A binder to this site on a DUF6388 family protein from Enterobacteriaceae faces a mixed chemical problem. The surface is mostly helical and sets aliphatic and aromatic side chains beside charged ones, so a partner has to cover nonpolar groups without stranding polar ones away from water. The binder here is a 115-residue nanobody (VHH). All structures are computed, and every verdict on binding rests on a prediction for the interface, not on measurement.

Target sequence: MKTRKQCFEDARQLFISSNQVFIENIQNDAKSIASILGITEDDFINEEVNKAFMKHLDTLPGNSTVRIIEMMAPDEATKKALLLEYYQEISSVLGIPFETYLKENHITL

Starting nanobody: EVQLVESGGGLVQTGDSLRLSCAASGSSLKILIAAWFRQAPGKQRELVARVMSDSSPAYADFAKVRFTISRDTAKQTVYLQMSSLRPEDTAVYYCAVLDFFGAYWGQGTQVTVSS

In silico complex, binder last:
């Protein structure tokens, strides 16, 4: 079954393919900047792409995790399973019962 | 992979203060939720404090006055400042975080408060 991490990586690849001029600029910058910083060109590129992608995620309406699951899950069954997993993790880290979290946030699975 | 390392626990006297730290290593992703839990011997794990990226901290009743959760987003580190410690605060304290990929829990740090 496709995972949340796989959904994230698919969204990242879509971001890359949709922003090729920006990516090319980063790749060109890496040729001179990476050696000055003492890192590889690939490390520089990955760091810059990750920063830009995270900034892009902050522009999405609503909860970006839910949004990425909705965009990248291959079917309704996978979407519901990934959302269930995510909401269970939220409730566990918040220290509240799962059913209480769903009720208070008006979530219907 | 994200690893959480708690530190700052130890043996202290009633009335003392401690600062617990939880460092998240191996992640470049934003921490969305951070929390501290504790578990005393023979008791269930209970929430101490939590903070979400976009909201004020929340505390269990026993912690509201004496404990403060904070975080340093640049260092990916979460703190629990504990003051006016009591013997009933004796427990293993656990850090928990949620990022996009999942929820992660630390191994715990022992806090022991003697009378």
């Amino acid at each position: 079954m496709k995972t949340r991490k796989q959904c994230f990586e698919d969204a990242r690849q879509l971001f890359i393919s949709s922003n090729q001029v920006f990516i090319e600029n980063i790749q060109n910058d890496a040729k001179s900047i990476a050696s000055i910083l003492g890192i590889t060109e690939d490390d520089f590129i990955n760091e810059e792409v990750n920063k830009a992608f995270m900034k892009h995620l902050d522009t999405l309406p609503g909860n970006s995790t839910v949004r990425i699951i909705e965009m990248m899950a291959p079917d309704e069954a996978t979407k519901k399973a990934l959302l269930l997993e995510y909401y269970q993790e939220i409730s566990s880290v918040l220290g509240i019962p799962f059913e209480t979290y769903l009720k208070e946030n008006h979530i219907t699975l | 992979e994200v690893q959480l390392v708690e530190s700052g626990g130890g043996l202290v006297q009633t009335g003392d203060s401690l600062r617990l730290s939880c460092a998240a290593s191996g992640s470049s992703l934003k921490i969305l939720i951070a929390a501290w839990f504790r578990q005393a011997p023979g008791k269930q794990r209970e929430l101490v404090a939590r903070v979400m990226s976009d909201s004020s901290p929340a505390y269990a009743d026993f912690a509201k006055v004496r404990f403060t959760i904070s975080r340093d987003t640049a260092k990916q580190t979460v703190y629990l400042q504990m003051s006016s410690l009591r013997p009933e605060d004796t427990a293993v304290y656990y850090c928990a975080v949620l990022d996009f990929f999942g929820a992660y829990w630390g191994q715990g740090t022992q806090v022991t408060v003697s009378s």

Numbering is sequential along each chain and follows no antibody scheme. Mutations are always in the nanobody, and each variant is built on and compared with the working design, the best so far.

## Variant 1: position 97

V97->I enlarges a CDR3 residue that only grazes target V93. The ranking is essentially unchanged, and the mutation is not kept. Isoleucine makes the same marginal contact, so its extra carbon apparently adds little.

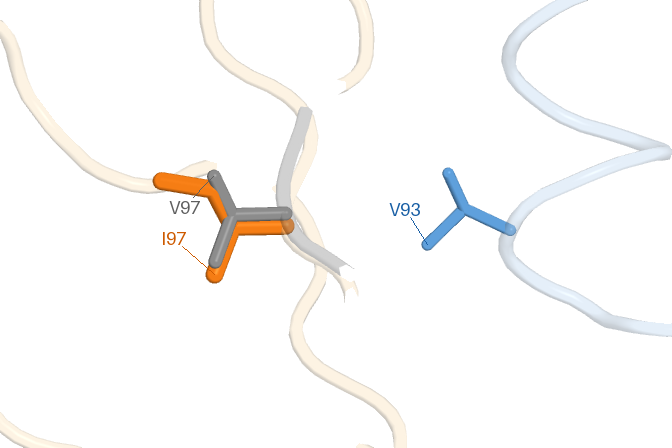
V97->I beside target V93, with the old side chain gray, the new one orange and target residues blue, as in all close-ups. In every panel, a dashed line is a polar contact in that particular model; a bond that most other predictions lack is treated as absent in the text.

## Variant 2: positions 33, 100 and 102

This variant combines I33->V, F100->M and G102->K. I33 in CDR1 rests on target I90, V93 and L94. In CDR3, F100 lies against target F8 and T65 and makes a backbone hydrogen bond to target R4, while G102 skims target R4 and E89. Predicted affinity decreases sharply, and no reliable complex emerges. Weakened packing at two nonpolar patches is a possible cause.

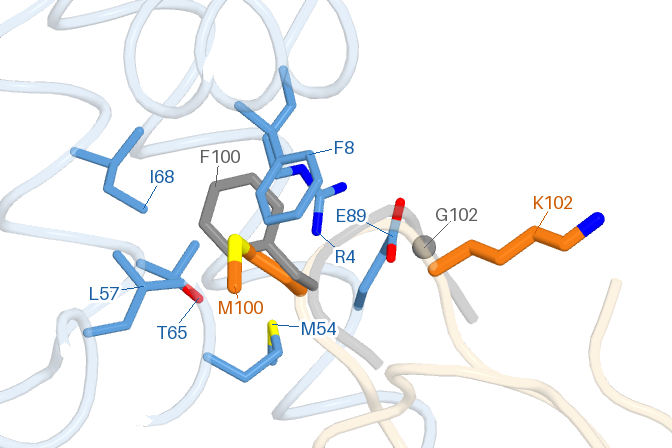
F100->M and G102->K with target residues including R4, F8, T65 and E89.

## Variant 3: positions 33, 100 and 101

I33->F and F100->Q alter the same two patches, and F101->M replaces a ring that meets target K5 and F8 and whose backbone bonds to target R4. The variant ranks far lower. Its placement is too uncertain to interpret, though removing both CDR3 rings next to target F8 is plausibly costly.

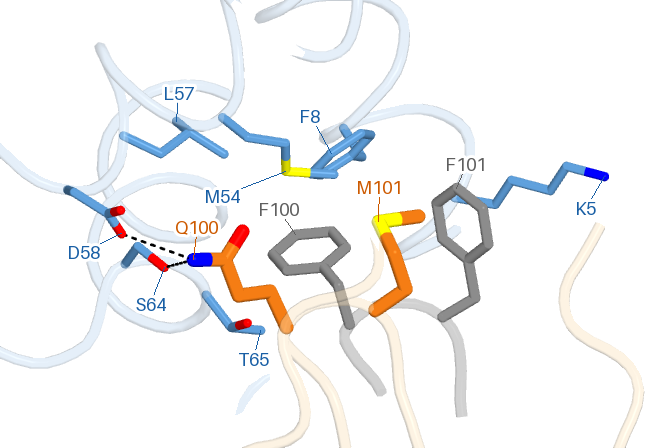
F100->Q and F101->M with target residues including K5, F8, M54 and T65.

## Variant 4: position 35

A35->S adds a hydroxyl to a CDR1 residue that sits against target V93. It is predicted to improve binding and enters the working design. Serine retains the packing and gains a hydrogen bond to the backbone of target V93. It is probably small enough to reach this polar partner without crowding the nonpolar surroundings.

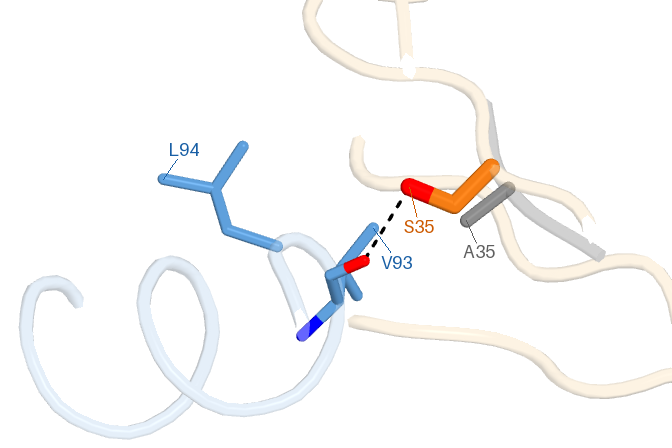
A35->S with target V93 and L94.

## Variant 5: positions 33, 50 and 99

I33->L reshapes the side chain on target I90, V93 and L94. R50->F replaces a CDR2 arginine lying on target L94, and D99->W a CDR3 residue at the fringe of target R4. The combination ranks worse. All three positions keep their partners, and binder L29 additionally reaches target N50, so the contacts do not explain the decline.

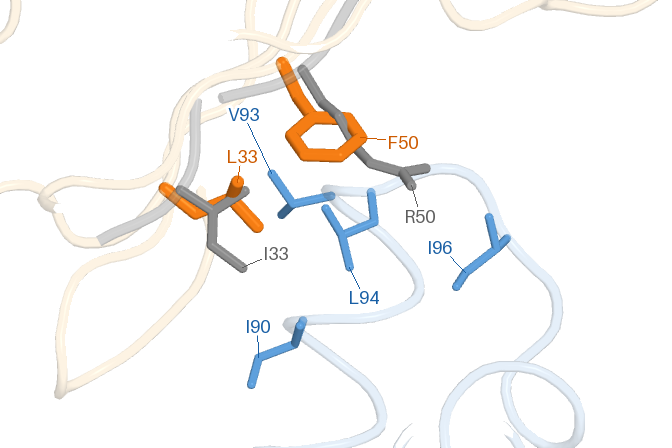
I33->L and R50->F with target I90, V93, L94 and I96.

## Variant 6: positions 29, 98 and 101

L29->V shortens a CDR1 contact with target F8, L98->W enlarges a CDR3 contact with target E89 and I90, and F101->Y adds a hydroxyl near target K5 and F8. These mutations are predicted to impair binding severely, and the model finds no dependable arrangement. Tryptophan may be too bulky here, although it is not tested alone.

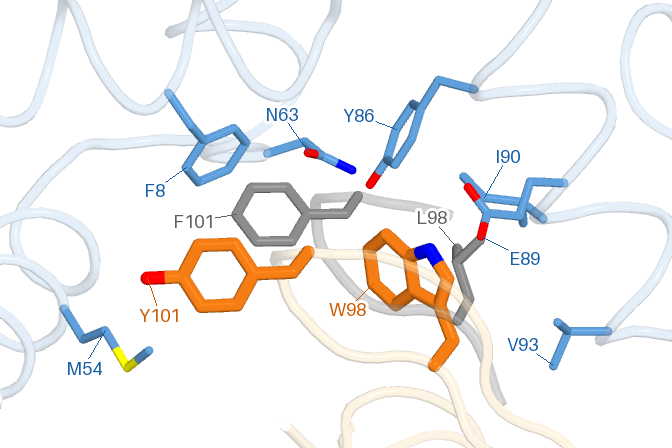
L98->W and F101->Y with target residues including F8, Y86, E89 and I90.

## Variant 7: positions 30, 34 and 55

K30->R changes the CDR1 partner in a salt bridge with target D58. A34->G in CDR1 and S55->G in CDR2 affect residues with no persistent target contact. Predicted affinity increases, and all three are carried forward. Arginine preserves the bridge. Elsewhere, the backbone of binder A103 now bonds to target E89, and binder W105 meets target S92. The glycines may let the nanobody settle differently, but individual contributions are unresolved.

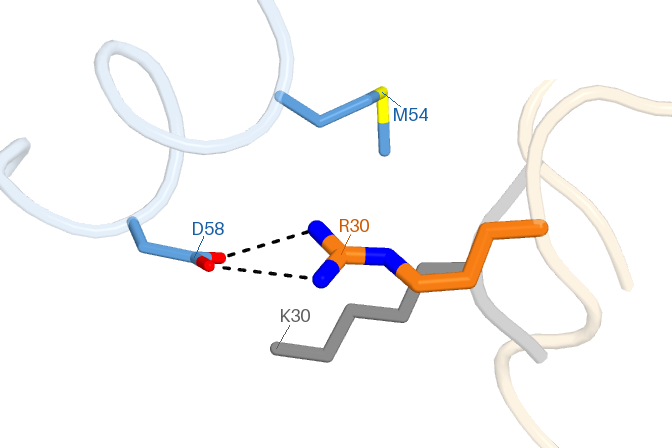
K30->R with target M54 and D58.

## Variant 8: positions 52, 100 and 102

M52->L in CDR2 and G102->A change peripheral residues, near target L94 and target R4 and E89, respectively. F100->N replaces a ring now surrounded by target F8, M54, L57, S64, T65 and I68. The variant ranks lower. Asparagine holds only target F8, and the backbone bond to target R4 disappears. A short amide probably fills this largely nonpolar pocket poorly.

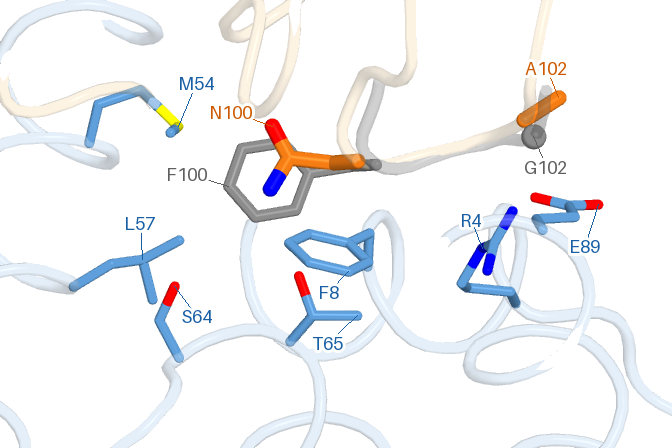
F100->N and G102->A with target residues including R4, F8, M54 and E89.

## Variant 9: position 96

A96->D introduces a carboxylate at the base of CDR3, where alanine contacts target V93. This single change is predicted to diminish binding greatly, leaving no credible pose. A charge pressed against valine would likely lose its water without gaining a partner.

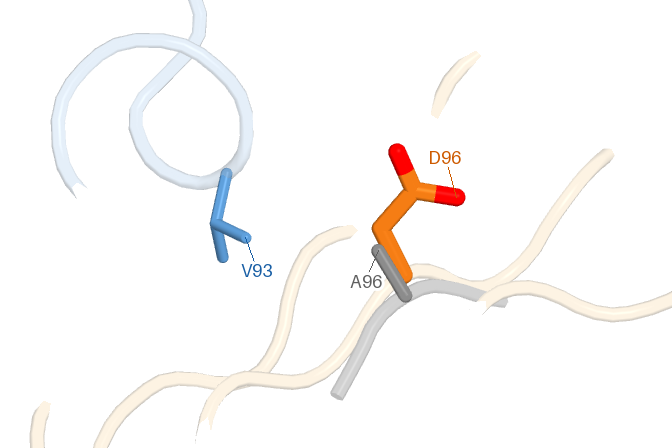
A96->D with target V93.

## Variant 10: positions 34, 35 and 55

G34->A, S35->A and G55->S restore starting residues, and of the three only S35 touches the target, at V93. The result ranks worse. Alanine 35 still packs but cannot form the side-chain hydrogen bond, consistent with variant 4. Binder A103 loses its bond to target E89 and binder L29 leaves target M54, although binder R50 gains a bond to the backbone of target L94.

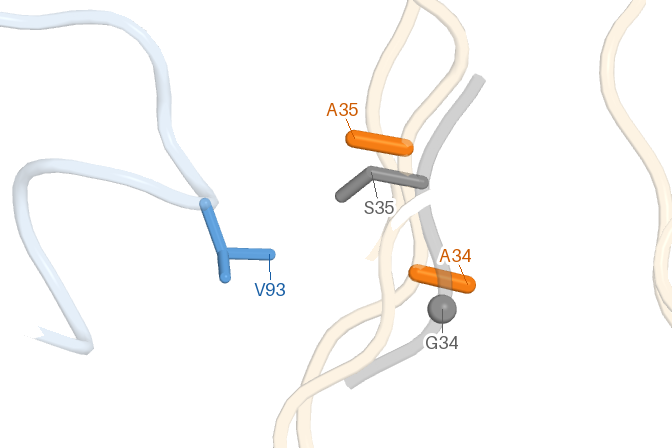
S35->A and G34->A with target V93.

## Variant 11: positions 28, 52 and 57

S28->N in CDR1 and P57->T in CDR2 change residues without stable contacts, while M52->A truncates one that brushes target L94. A large decrease in predicted affinity follows. Binder N28 bonds to target N50 and touches target M54, and binder R50 bonds to target L94. However, binder L29 loses target M54, binder I33 loses target I90, and binder F100 loses its bond to target R4. The gains seem to come at the expense of central contacts.

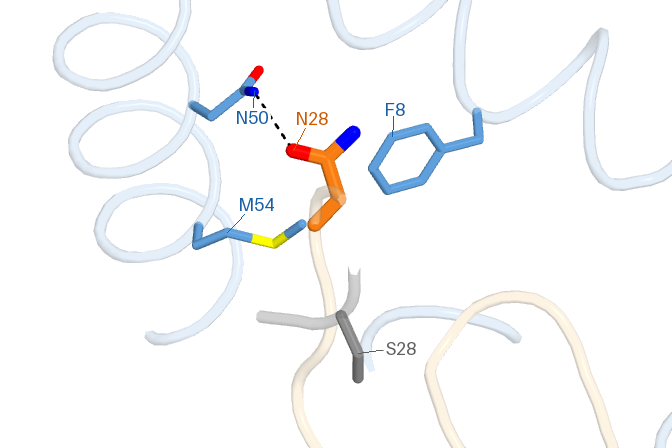
S28->N with target F8, N50 and M54, the old binder superposed on the new pose.

## Variant 12: positions 30, 100 and 101

R30->K alters the salt bridge to target D58, F100->I the occupant of the pocket by target F8, and F101->E the ring on target K5 and F8. Together they are predicted to impair binding. Isoleucine keeps much of the packing but loses target L57 and the bond to target R4. Glutamate forms no salt bridge with target K5, and binder L98 leaves target Y86 and E89. Lysine 30 scarcely reaches target D58, though it bridged earlier, suggesting a shifted fit.

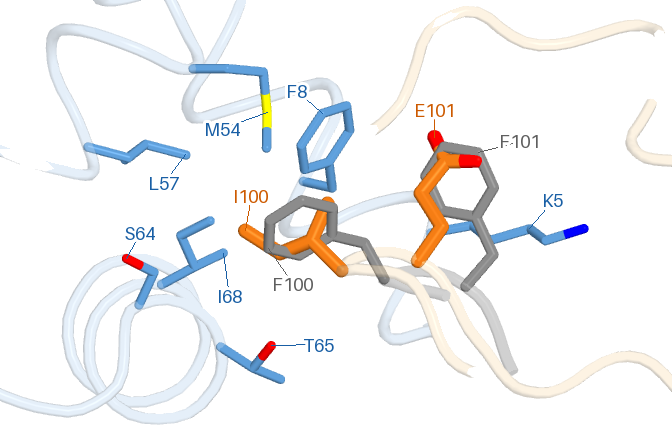
F100->I and F101->E with target residues including K5, F8, L57 and T65.

## Variant 13: positions 28, 52 and 57

S28->N and P57->T, both at noncontacting residues, now accompany M52->L at the edge of target L94. This variant ranks lower. Binder N28 touches target N50 and binder R50 bonds to target L94, but the links from binder A103 to target E89 and binder W105 to target S92 vanish. The decline is milder than in variant 11, which differs only at position 52, so leucine appears better tolerated there than alanine.

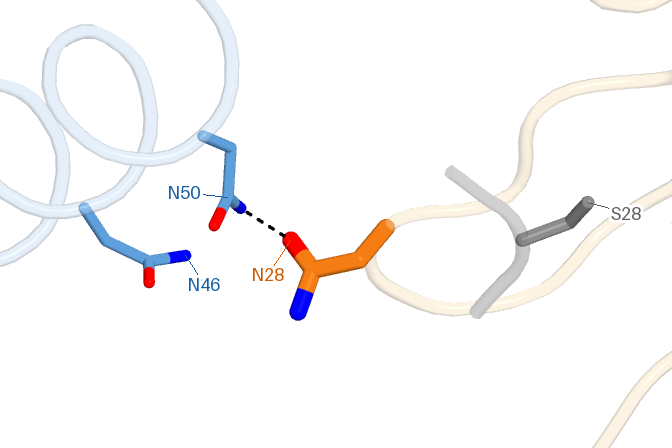
S28->N with target N46 and N50, the old binder superposed on the new pose.

## Variant 14: positions 29, 100 and 103

L29->F enlarges the residue on target F8 and M54, F100->P changes the pocket residue, and A103->S modifies the CDR3 contact with target E89. Predicted affinity decreases markedly. Serine preserves its contacts, but binder F29 keeps only target M54, and binder I33 loses target I90. Proline retains only target F8, probably because it is too compact for the pocket, and it also lacks a backbone NH.

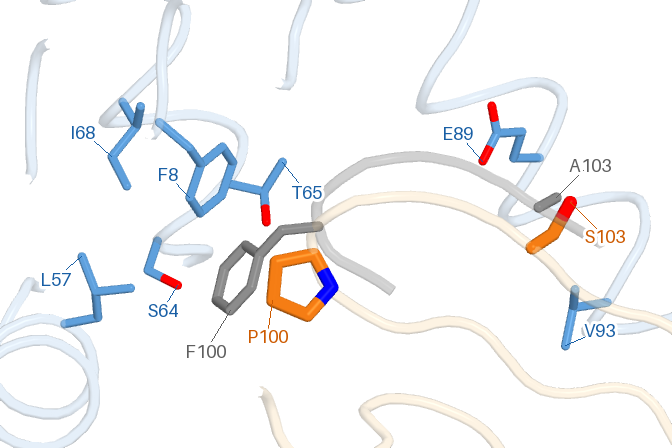
F100->P and A103->S with target residues including F8, L57, T65 and E89.

## Variant 15: positions 35, 52 and 57

S35->A removes the hydroxyl bonded to target V93, M52->E places a charge at the margin of target L94, and P57->T changes a noncontacting residue. The variant ranks much worse. Alanine barely reaches target V93, while glutamate stays peripheral. Binder R50 bonds to target L94, but binder L98 and F100 lose some packing. The missing hydroxyl likely contributes, as may the loss of proline's rigidity.

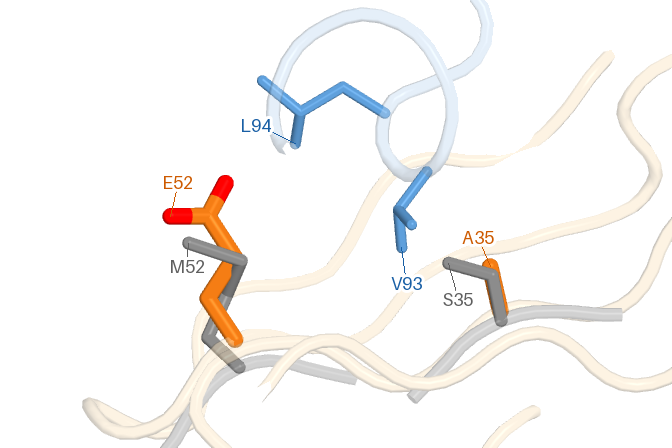
S35->A and M52->E with target V93 and L94.

## Variant 16: positions 28, 52 and 97

S28->T changes a residue with no lasting contact, and M52->E and V97->I change residues that skim target L94 and V93, respectively. The set is predicted to boost binding and becomes the working design. None of the three gains a contact. Binder R50 bonds to the backbone of target L94, but it also does so in several lower-ranked variants, so the contacts leave the improvement unexplained. Glutamate 52 is evidently acceptable in this setting.

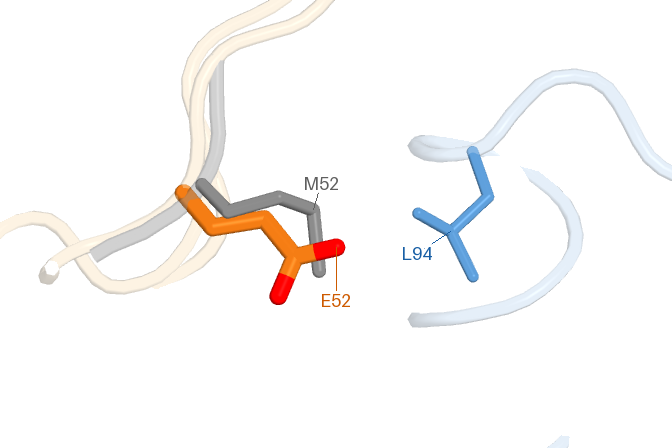
M52->E with target L94.

## Variant 17: positions 29, 33 and 50

L29->F replaces the leucine on target F8, N50 and M54, and I33->M the isoleucine on target I90, V93 and L94. R50->F replaces the arginine that lies on target L94 and bonds to its backbone. The design ranks far lower. Binder F29 has no stable contact, binder M33 loses target L94, and binder F50 packs without the hydrogen bond. Packing on target V93 and E89 also thins, suggesting that the new shapes fit poorly despite being hydrophobic.

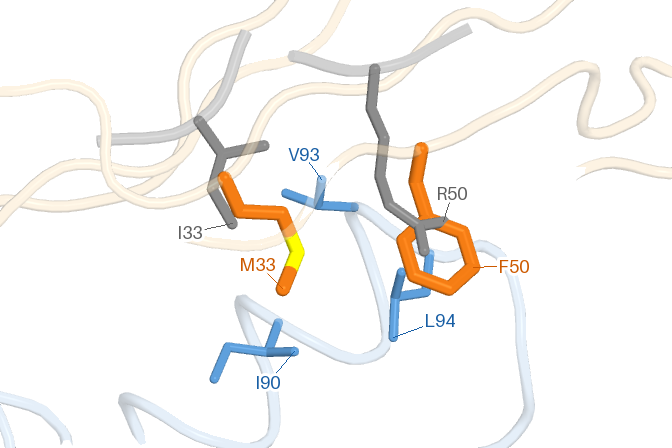
I33->M and R50->F with target I90, V93 and L94.

## Variant 18: positions 35, 98 and 99

S35->E replaces the serine bonded to target V93, L98->W the leucine on target E89, I90 and V93, and D99->Q a residue just touching target R4. They are predicted to diminish binding drastically, and no trustworthy complex results. Charge and bulk beside target V93 are plausible causes, echoing variants 9 and 6.

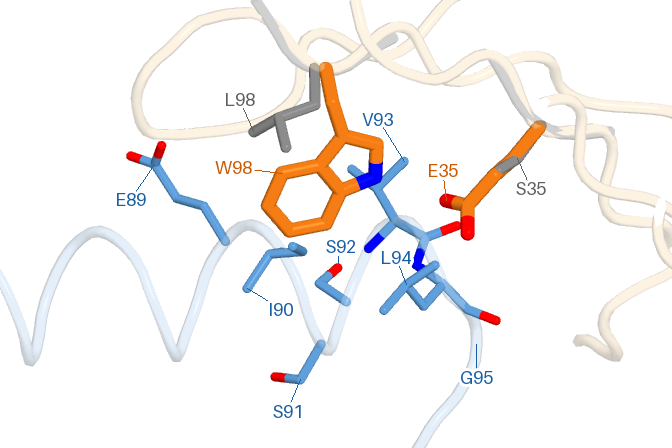
L98->W and S35->E with target residues including E89, I90 and V93, the variant superposed on the earlier design's pose.

## The final design and what the target favors

Variant 16 is the best overall. It carries S28->T, K30->R, A34->G, A35->S, M52->E, S55->G and V97->I, ranks far above the start, and has a confidently predicted interface.

Final nanobody: EVQLVESGGGLVQTGDSLRLSCAASGSTLRILIGSWFRQAPGKQRELVARVESDGSPAYADFAKVRFTISRDTAKQTVYLQMSSLRPEDTAVYYCAILDFFGAYWGQGTQVTVSS

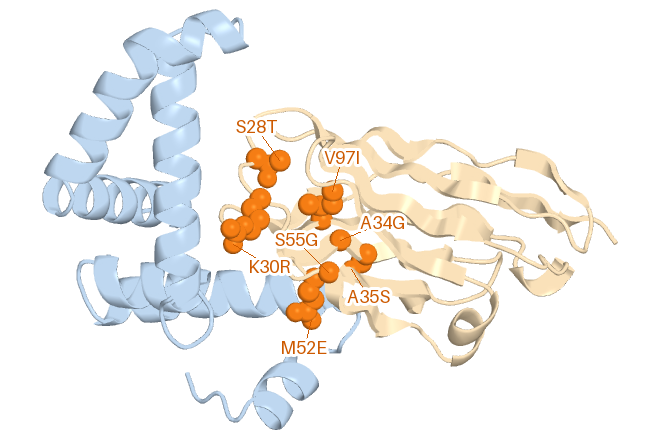
The final complex, with the target pale blue, the binder pale orange and side chains that differ from the start as orange spheres.

The predictions favor close coverage of two nonpolar patches. Around target I90, V93 and L94, they favor aliphatic binder residues I33 and L98, supported by framework F37, a small uncharged A96, and a small hydrogen-bonding S35. Only the preferences at 35 and 96 rest on single mutations. Around target F8, M54 and L57, they favor leucine at binder 29 and aromatic rings at 100 and 101. Every variant replacing F100 ranks lower, though always with other mutations present.

Polar links complete the modelled interface: binder R30 to target D58, binder R50 to the backbone of target L94, and the backbones of binder F100 and A103 to target R4 and E89. The predictions disfavor carboxylates pressed against target V93, as well as combinations containing large rings at binder 29, 50 or 98, or threonine at 57. A new peripheral hydrogen bond is not enough to raise predicted affinity when central packing is lost.